# Minibinder recognition of a RidA family protein

The target is a RidA family protein from Acidobacteriota.

Target sequence: MPPFDGQLERQGAQQRAPWTPGKARVGGPMRSGSLVFVGGIGGWYPDRRPEGPGDARRQLGDALETMKAGLERAGTSMANVLQVQVSLVEPEKNWPAVDEVFRQAFPEPRPTLSCFGTSGFRRGDGQLLQVDCIAAVE

Starting binder: MGELVKRVEKEGGTIEVIRQEPREVTAIFRYPSFWMAVTFRVPETDDADLLLRLSREEQIYHLLRNPDVSEETKAEVKALIQ

Co-folded model of the target and the binder:
Amino acid sequence: MPPFDGQLERQGAQQRAPWTPGKARVGGPMRSGSLVFVGGIGGWYPDRRPEGPGDARRQLGDALETMKAGLERAGTSMANVLQVQVSLVEPEKNWPAVDEVFRQAFPEPRPTLSCFGTSGFRRGDGQLLQVDCIAAVE
Amino acid sequence: MGELVKRVEKEGGTIEVIRQEPREVTAIFRYPSFWMAVTFRVPETDDADLLLRLSREEQIYHLLRNPDVSEETKAEVKALIQ
């Protein structure tokens, strides 16, 4: 597996976000040594489902599909995820769905989950969550 | 294993351990300034002081990865956790 190296640390291929201010993390994983960072994955994008965003269960399912594809593009897999972070709107209402979907998506041994409540996302377009993860490279 | 365990008032908020399994503890932290649910990969525990301390590390991690947080704020946090 060739690493997509040469743009590690604070920049992605072109628009890295997690460790650099003002950089978007959408569009590609970042690799540093034996770790891969995939993130900034919104629970809904307008062109993903024409009928709208759906609830937190659907949005997390969709975000995890996007995350899976990003991990595979970076040469790793969902099985190598070490930690998942979720930012969640209305967390008392929406946490049970996140908990359920997370446990279904990651059988034992599971990555750690940190789910942090937030007041909303830009534009207020029905997005309920954003997902980030850290994975090991096999 | 896997049962609602404990709810504790601590440092101005509440910690609710909602699930304990041999290698996983899940807790919800409800504070005026934040809400957080964390699944820790730790031996089974209901020690609220330990879970709160561990949660602070997770709060920092979330902040450093949050795209809505300014780079100035992230730099200040990084300097504090050395």

All structures here are computed models, so every effect on binding is a prediction, not a measurement.

## Trial 1: R41N + H62L

R41N + H62L underperforms the starting design, the first reference, in silico. On the binder's fourth strand, Arg41 rests against target Thr112, which the shorter Asn hardly reaches. In the first helix, Leu62 keeps histidine's contact with target Ser114 but trades Phe116 for Gln85. Either mutation could be responsible.

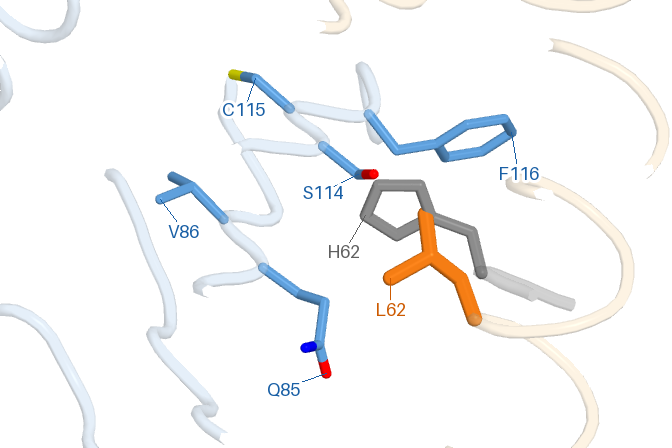
H62L beside target Gln85, Ser114 and Phe116, with the old side chain gray, the new one orange and target residues blue. Throughout, dashed lines are the polar contacts of just the one model drawn; only those that persist from model to model count as bonds in the text.

## Trial 2: W35Y + E71V

In silico, W35Y + E71V underperforms by a wide margin, and no reliable pose emerges. In the reference, fourth-strand Trp35 nestles among target Pro91, Glu92, Trp95, Cys115 and Gly117, hydrogen-bonding to Glu92 and, backbone to backbone, to Gly117. Binder Glu71 has no stable target contact, so the likelier cause is that tyrosine's smaller ring cannot replace the indole.

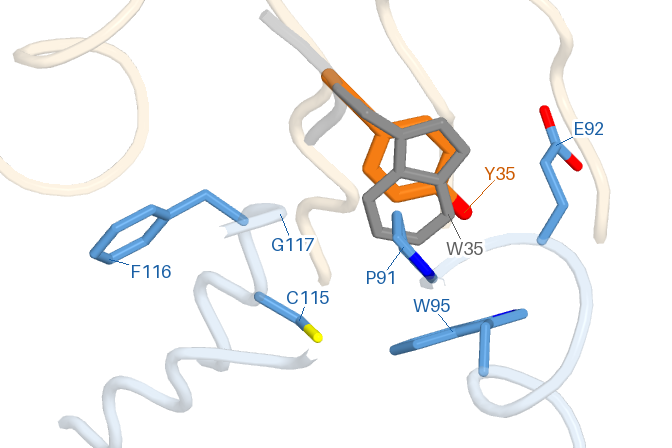
W35Y among target Pro91, Glu92, Trp95 and Cys115.

## Trial 3: R30Q + A37P

R30Q + A37P greatly underperforms in silico, leaving the binding mode uncertain. Arg30, on the binder's third strand, forms a salt bridge with target Glu92 that neutral Gln cannot make. Fourth-strand Ala37 touches target Trp95 and pairs with the backbone of Cys115. Proline lacks an amide hydrogen and fits strands poorly, so both mutations are plausible culprits.

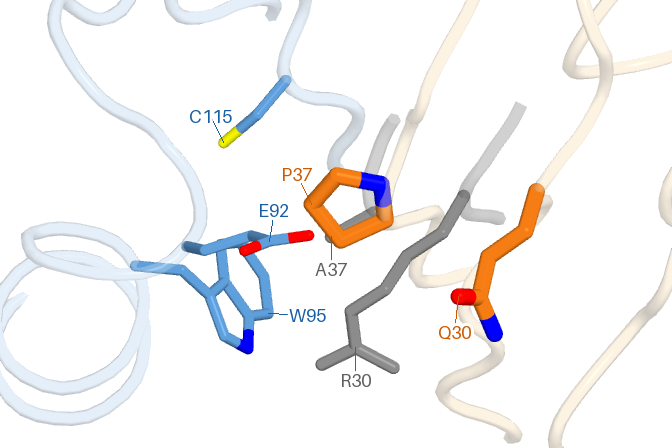
R30Q + A37P near target Glu92, Trp95 and Cys115.

## Trial 4: E24Q + L64F

The variant E24Q + L64F underperforms in silico. Third-strand Glu24 makes salt bridges with target Arg103 and Arg110, whereas Gln only lies against Arg110 and hydrogen-bonds to its backbone. Binder position 64 stays off the interface. The lost charge may matter more than the contacts gained, which include a bridge from binder Glu21 to target Arg110.

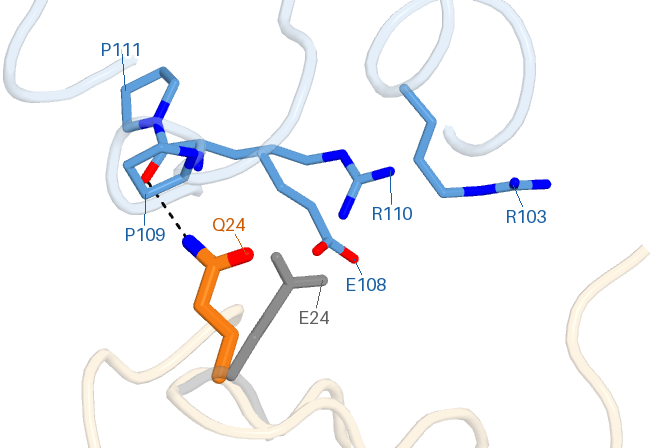
E24Q near target Arg103 and Arg110.

## Trial 5: E58M + E71M

With E58M + E71M, the binder underperforms in silico. Glu58, in the first helix, hydrogen-bonds to target Gln83 and Ser114. Met reaches target Ile134 and retains only a backbone bond to Gln83, while binder position 71 remains out of contact. The pose shifts, separating binder Phe34 from target Phe116 and binder His62 from target Ser114, which may explain the decline.

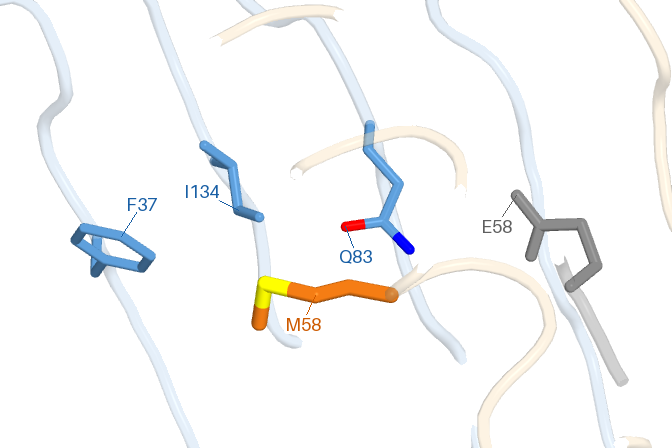
E58M near target Phe37, Gln83 and Ile134, with the old binder laid onto the new pose.

## Trial 6: V25I + Q59M

V25I + Q59M strongly outperforms the reference in silico and replaces it. Neither position, in the third strand and first helix respectively, contacts the target steadily before or after. The pose moves, however: binder Arg19 gives up its bridge to target Asp99 and its like-charge approach to Arg103. Binder Gln20 now meets target Arg103, and binder Glu21 touches Glu108 and bridges to Arg110. The more hydrophobic side chains may adjust the binder's own packing, but that is an inference.

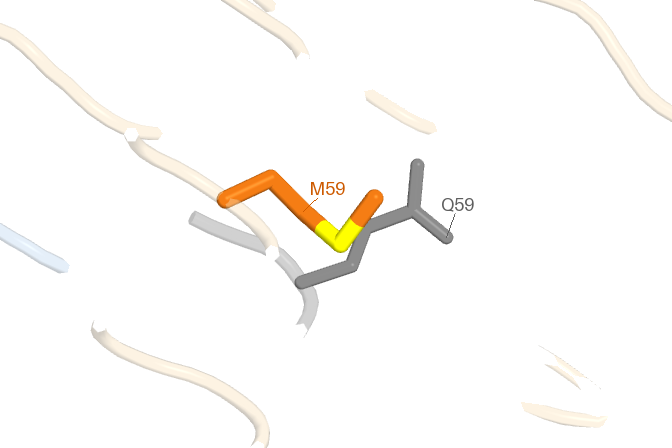
Q59M, with the old binder laid onto the new pose and no target residue close enough to draw.

## Trial 7: M1G + S55A

Adding M1G + S55A gives a design that outperforms in silico and becomes the reference. Both the N-terminus and first-helix position 55 lie off the interface. Target Phe116 exchanges binder Leu63 and Val69 for His62 and Asn66, and binder Trp35 loosens against target Gly117. Alanine may stabilize the helix, though the contacts offer no clear explanation.

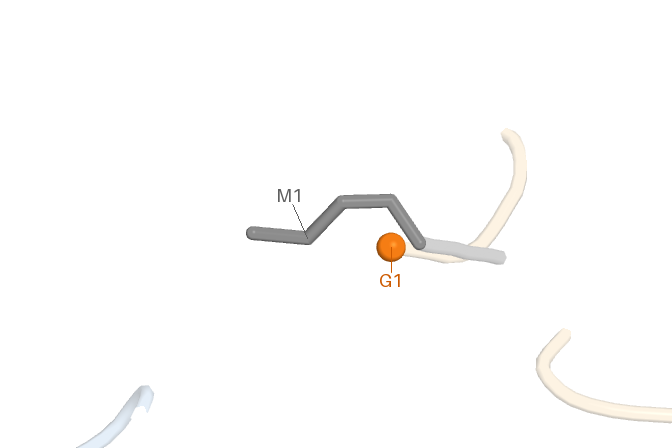
M1G, with no target residue close enough to draw.

## Trial 8: H62Y + L63Q

H62Y + L63Q underperforms the new reference in silico. Tyr62 keeps histidine's contacts with target Gln83, Ser114 and Phe116 and adds a hydrogen bond to Gln83. Its helix neighbor at 63 only grazes Phe116, as Leu or Gln. Binder Phe34 and Asn66 both lose Phe116, so the extra bond may come at the expense of the surrounding fit.

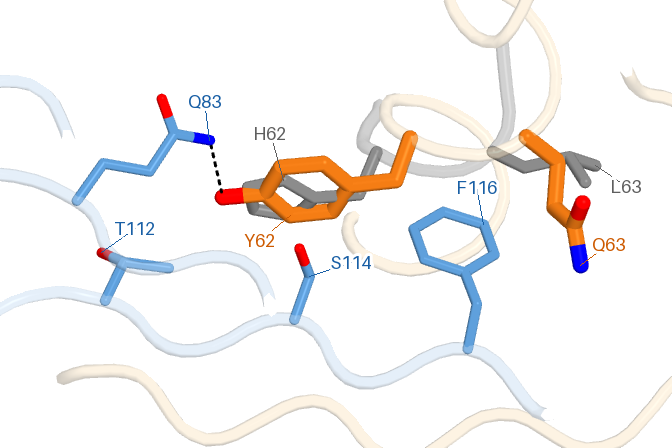
H62Y + L63Q near target Gln83, Ser114 and Phe116.

## Trial 9: R30M + A37Q

The pair R30M + A37Q underperforms severely in silico and yields no dependable pose. Met preserves much of arginine's length but has no charge to offer target Glu92. Gln, unlike proline, can still pair with the target backbone at Cys115, but may crowd Trp95.

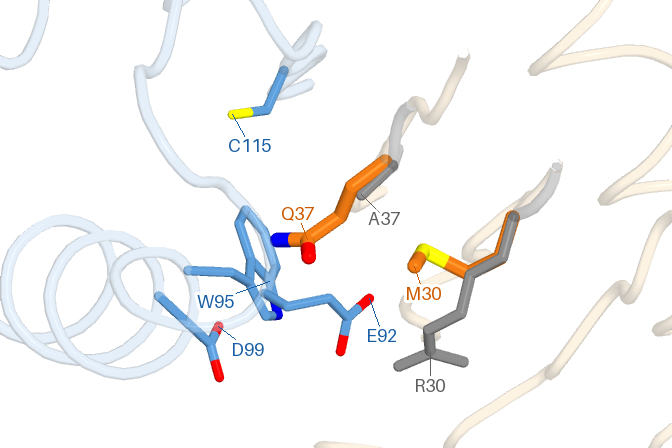
R30M + A37Q near target Glu92, Trp95 and Cys115, with the variant laid onto the earlier pose.

## Trial 10: E21D + E24D

E21D + E24D roughly matches the reference in silico and is not carried forward. These acids, on the second and third strands, each keep their bridge to target Arg110 and add one to Arg103. Both also sit near the like-charged target Glu108, which may offset the gain. Charge appears to matter more here than length.

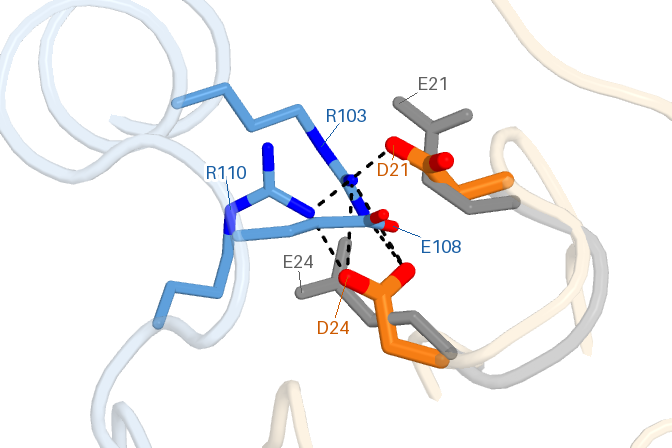
E21D + E24D near target Arg103, Glu108 and Arg110.

## Trial 11: G13A + E58Q

G13A + E58Q performs about as well as the reference in silico, so the reference stays. Second-strand position 13 is off the interface, and in this pose residue 58 merely brushes target Thr112, with or without its charge. Binder Val38 loses target Ser114 and binder His62 loses Phe116, at no evident net cost.

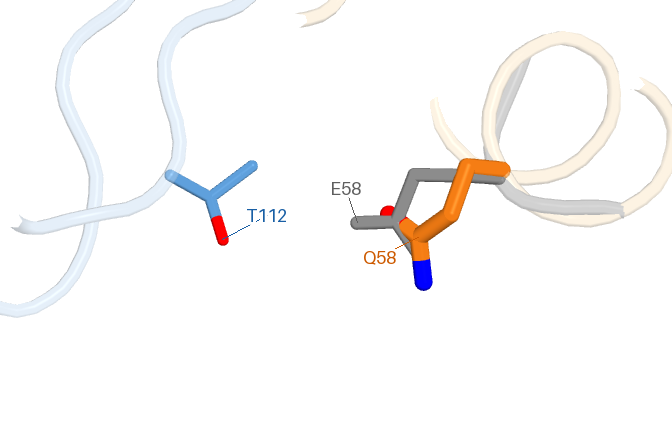
E58Q beside target Thr112.

## Trial 12: F34D + L63F

In silico, F34D + L63F underperforms heavily. Phe34, on the fourth strand, lies against target Phe116, while Asp holds no steady contact. Phe63 loses even the faint touch that leucine has with Phe116. Exchanging an aromatic partner for a small charged group probably hurts, although its effect is not isolated.

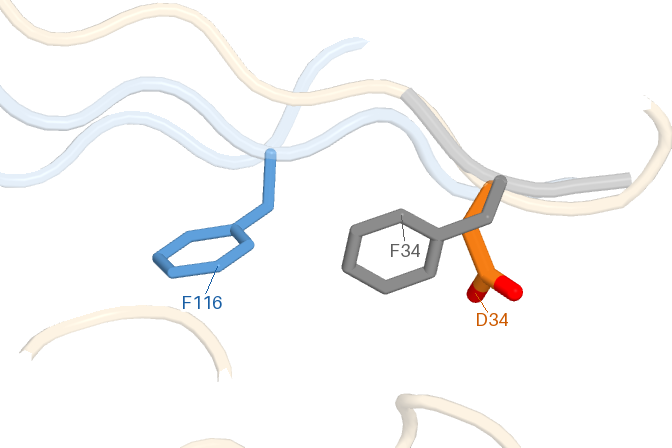
F34D beside target Phe116.

## Trial 13: Q20S + E24D

Q20S + E24D comes out about level in silico and is not retained. Second-strand Gln20 hydrogen-bonds to target Asp99, whereas the shorter Ser only skims Arg103. Asp24 again bridges target Arg103 and Arg110, with Glu108 nearby. The Asp99 bond seems dispensable, or else compensated.

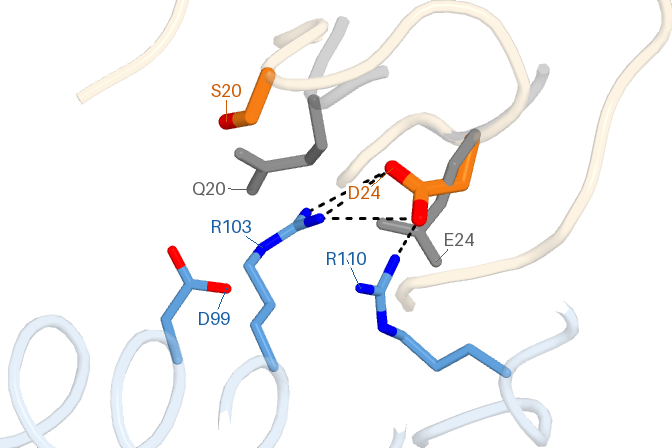
Q20S + E24D near target Asp99, Arg103 and Arg110.

## Trial 14: H62F + N66Y

The reference holds against H62F + N66Y, which underperforms in silico. Phe62 stays on target Gln83 and Ser114 but exchanges Phe116 for Thr112. In the loop after the helix, Tyr66 keeps asparagine's contact with target Phe116 and adds a hydrogen bond to Ser114. These contacts do not account for the decline.

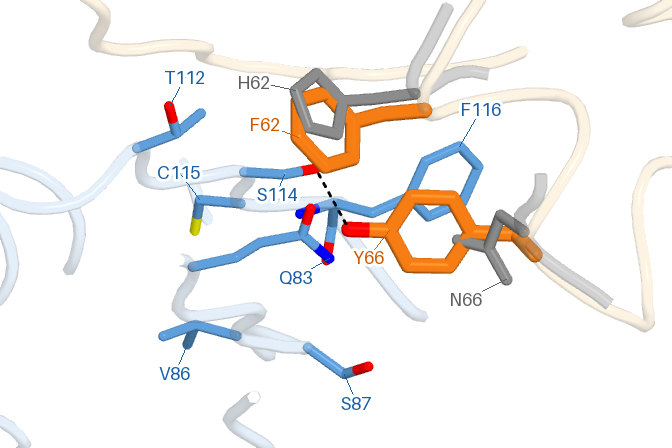
H62F + N66Y near target Gln83, Thr112, Ser114 and Phe116.

## Trial 15: E24D + L63K

E24D + L63K underperforms drastically in silico, and the pose cannot be trusted. Asp24 is tolerated in trials 10 and 13, so suspicion falls on Lys63. Because Leu63 scarcely reaches target Phe116, its role may be to support the binder's own packing, which neither Lys, Gln nor Phe seems to reproduce.

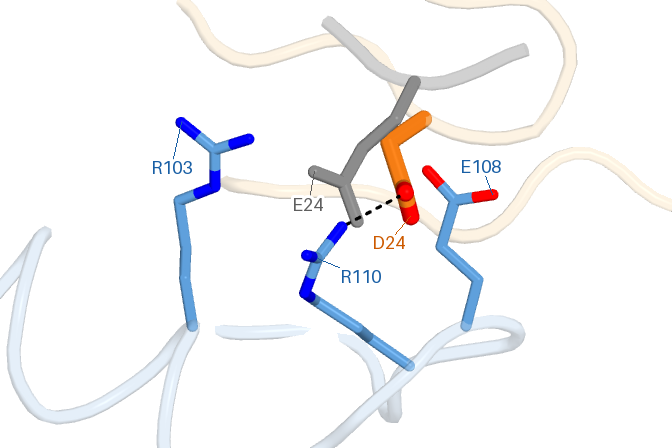
E24D near target Arg103, Glu108 and Arg110.

## Trial 16: R30N + A37W

With R30N + A37W, the design underperforms sharply in silico and has no credible pose. Asn cannot form the salt bridge with target Glu92, and a bulky indole may not fit where alanine meets target Trp95. Since binder positions 30 and 37 always change together, their contributions cannot be separated.

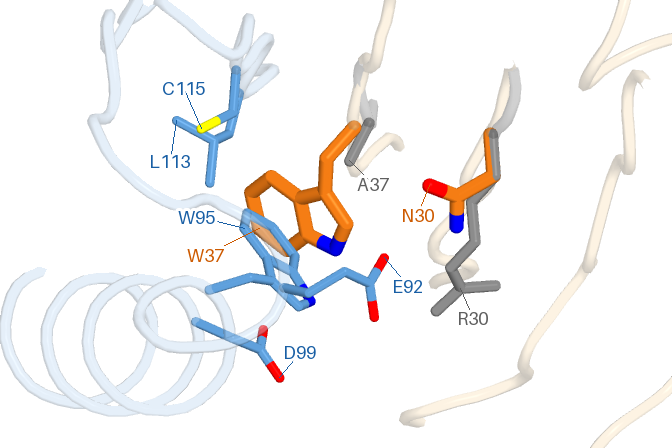
R30N + A37W near target Glu92, Trp95 and Cys115, with the variant laid onto the earlier pose.

## Trial 17: E24D + E58K

E24D + E58K is essentially on par with the reference in silico and is not adopted. Asp24 bridges target Arg103 and Arg110, while Lys58, like Glu, makes only glancing contact with target Thr112. Even charge reversal appears tolerable at this marginal position.

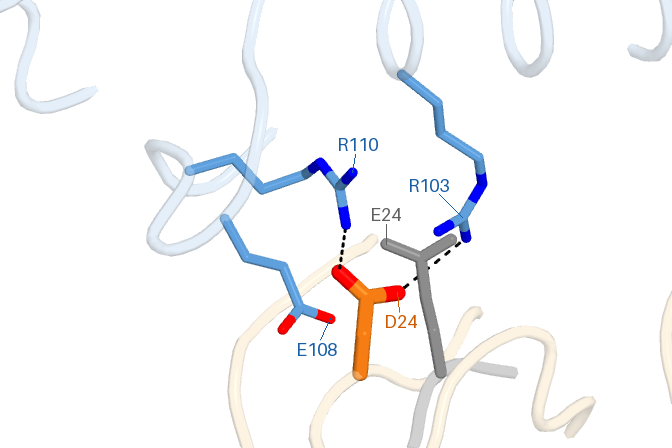
E24D beside target Arg103, Glu108 and Arg110.

## The resulting design

The best design is that of trial 7, carrying M1G + V25I + S55A + Q59M. It far outperforms the start in silico, and its interface is modeled with confidence.

Final binder: GGELVKRVEKEGGTIEVIRQEPREITAIFRYPSFWMAVTFRVPETDDADLLLRLAREEMIYHLLRNPDVSEETKAEVKALIQ

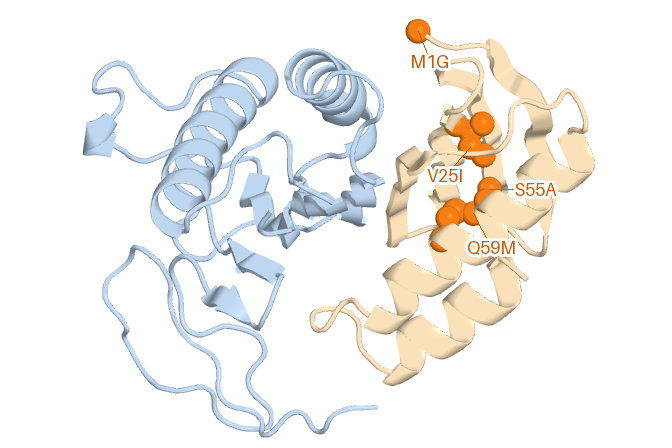
The final complex, with the target pale blue, the binder pale orange and side chains that differ from the start as orange spheres.

## What this target wants

The predictions favor a binder strand that pairs with the target backbone, joining binder Trp35, Ala37 and Thr39 to target Gly117, Cys115 and Leu113. Around target Glu92 and Trp95, they favor a large indole at binder position 35, a small side chain at 37 and a positive charge at 30. Target Phe116 is covered by binder Phe34, Met36, His62 and Asn66. Target Arg103 and Arg110 suit acids at binder positions 21 and 24, either Glu or Asp.

The models argue against shrinking binder Trp35, placing Asp at 34, neutralizing 24, or pairing loss of Arg30 with proline or bulk at 37. Every variant replacing His62 or Leu63 also falls behind, though always with a second mutation. Positions 20 and 58 look more forgiving in the final pose. The predicted gains all come from positions without steady target contact, so the residues that support the binding face deserve attention too.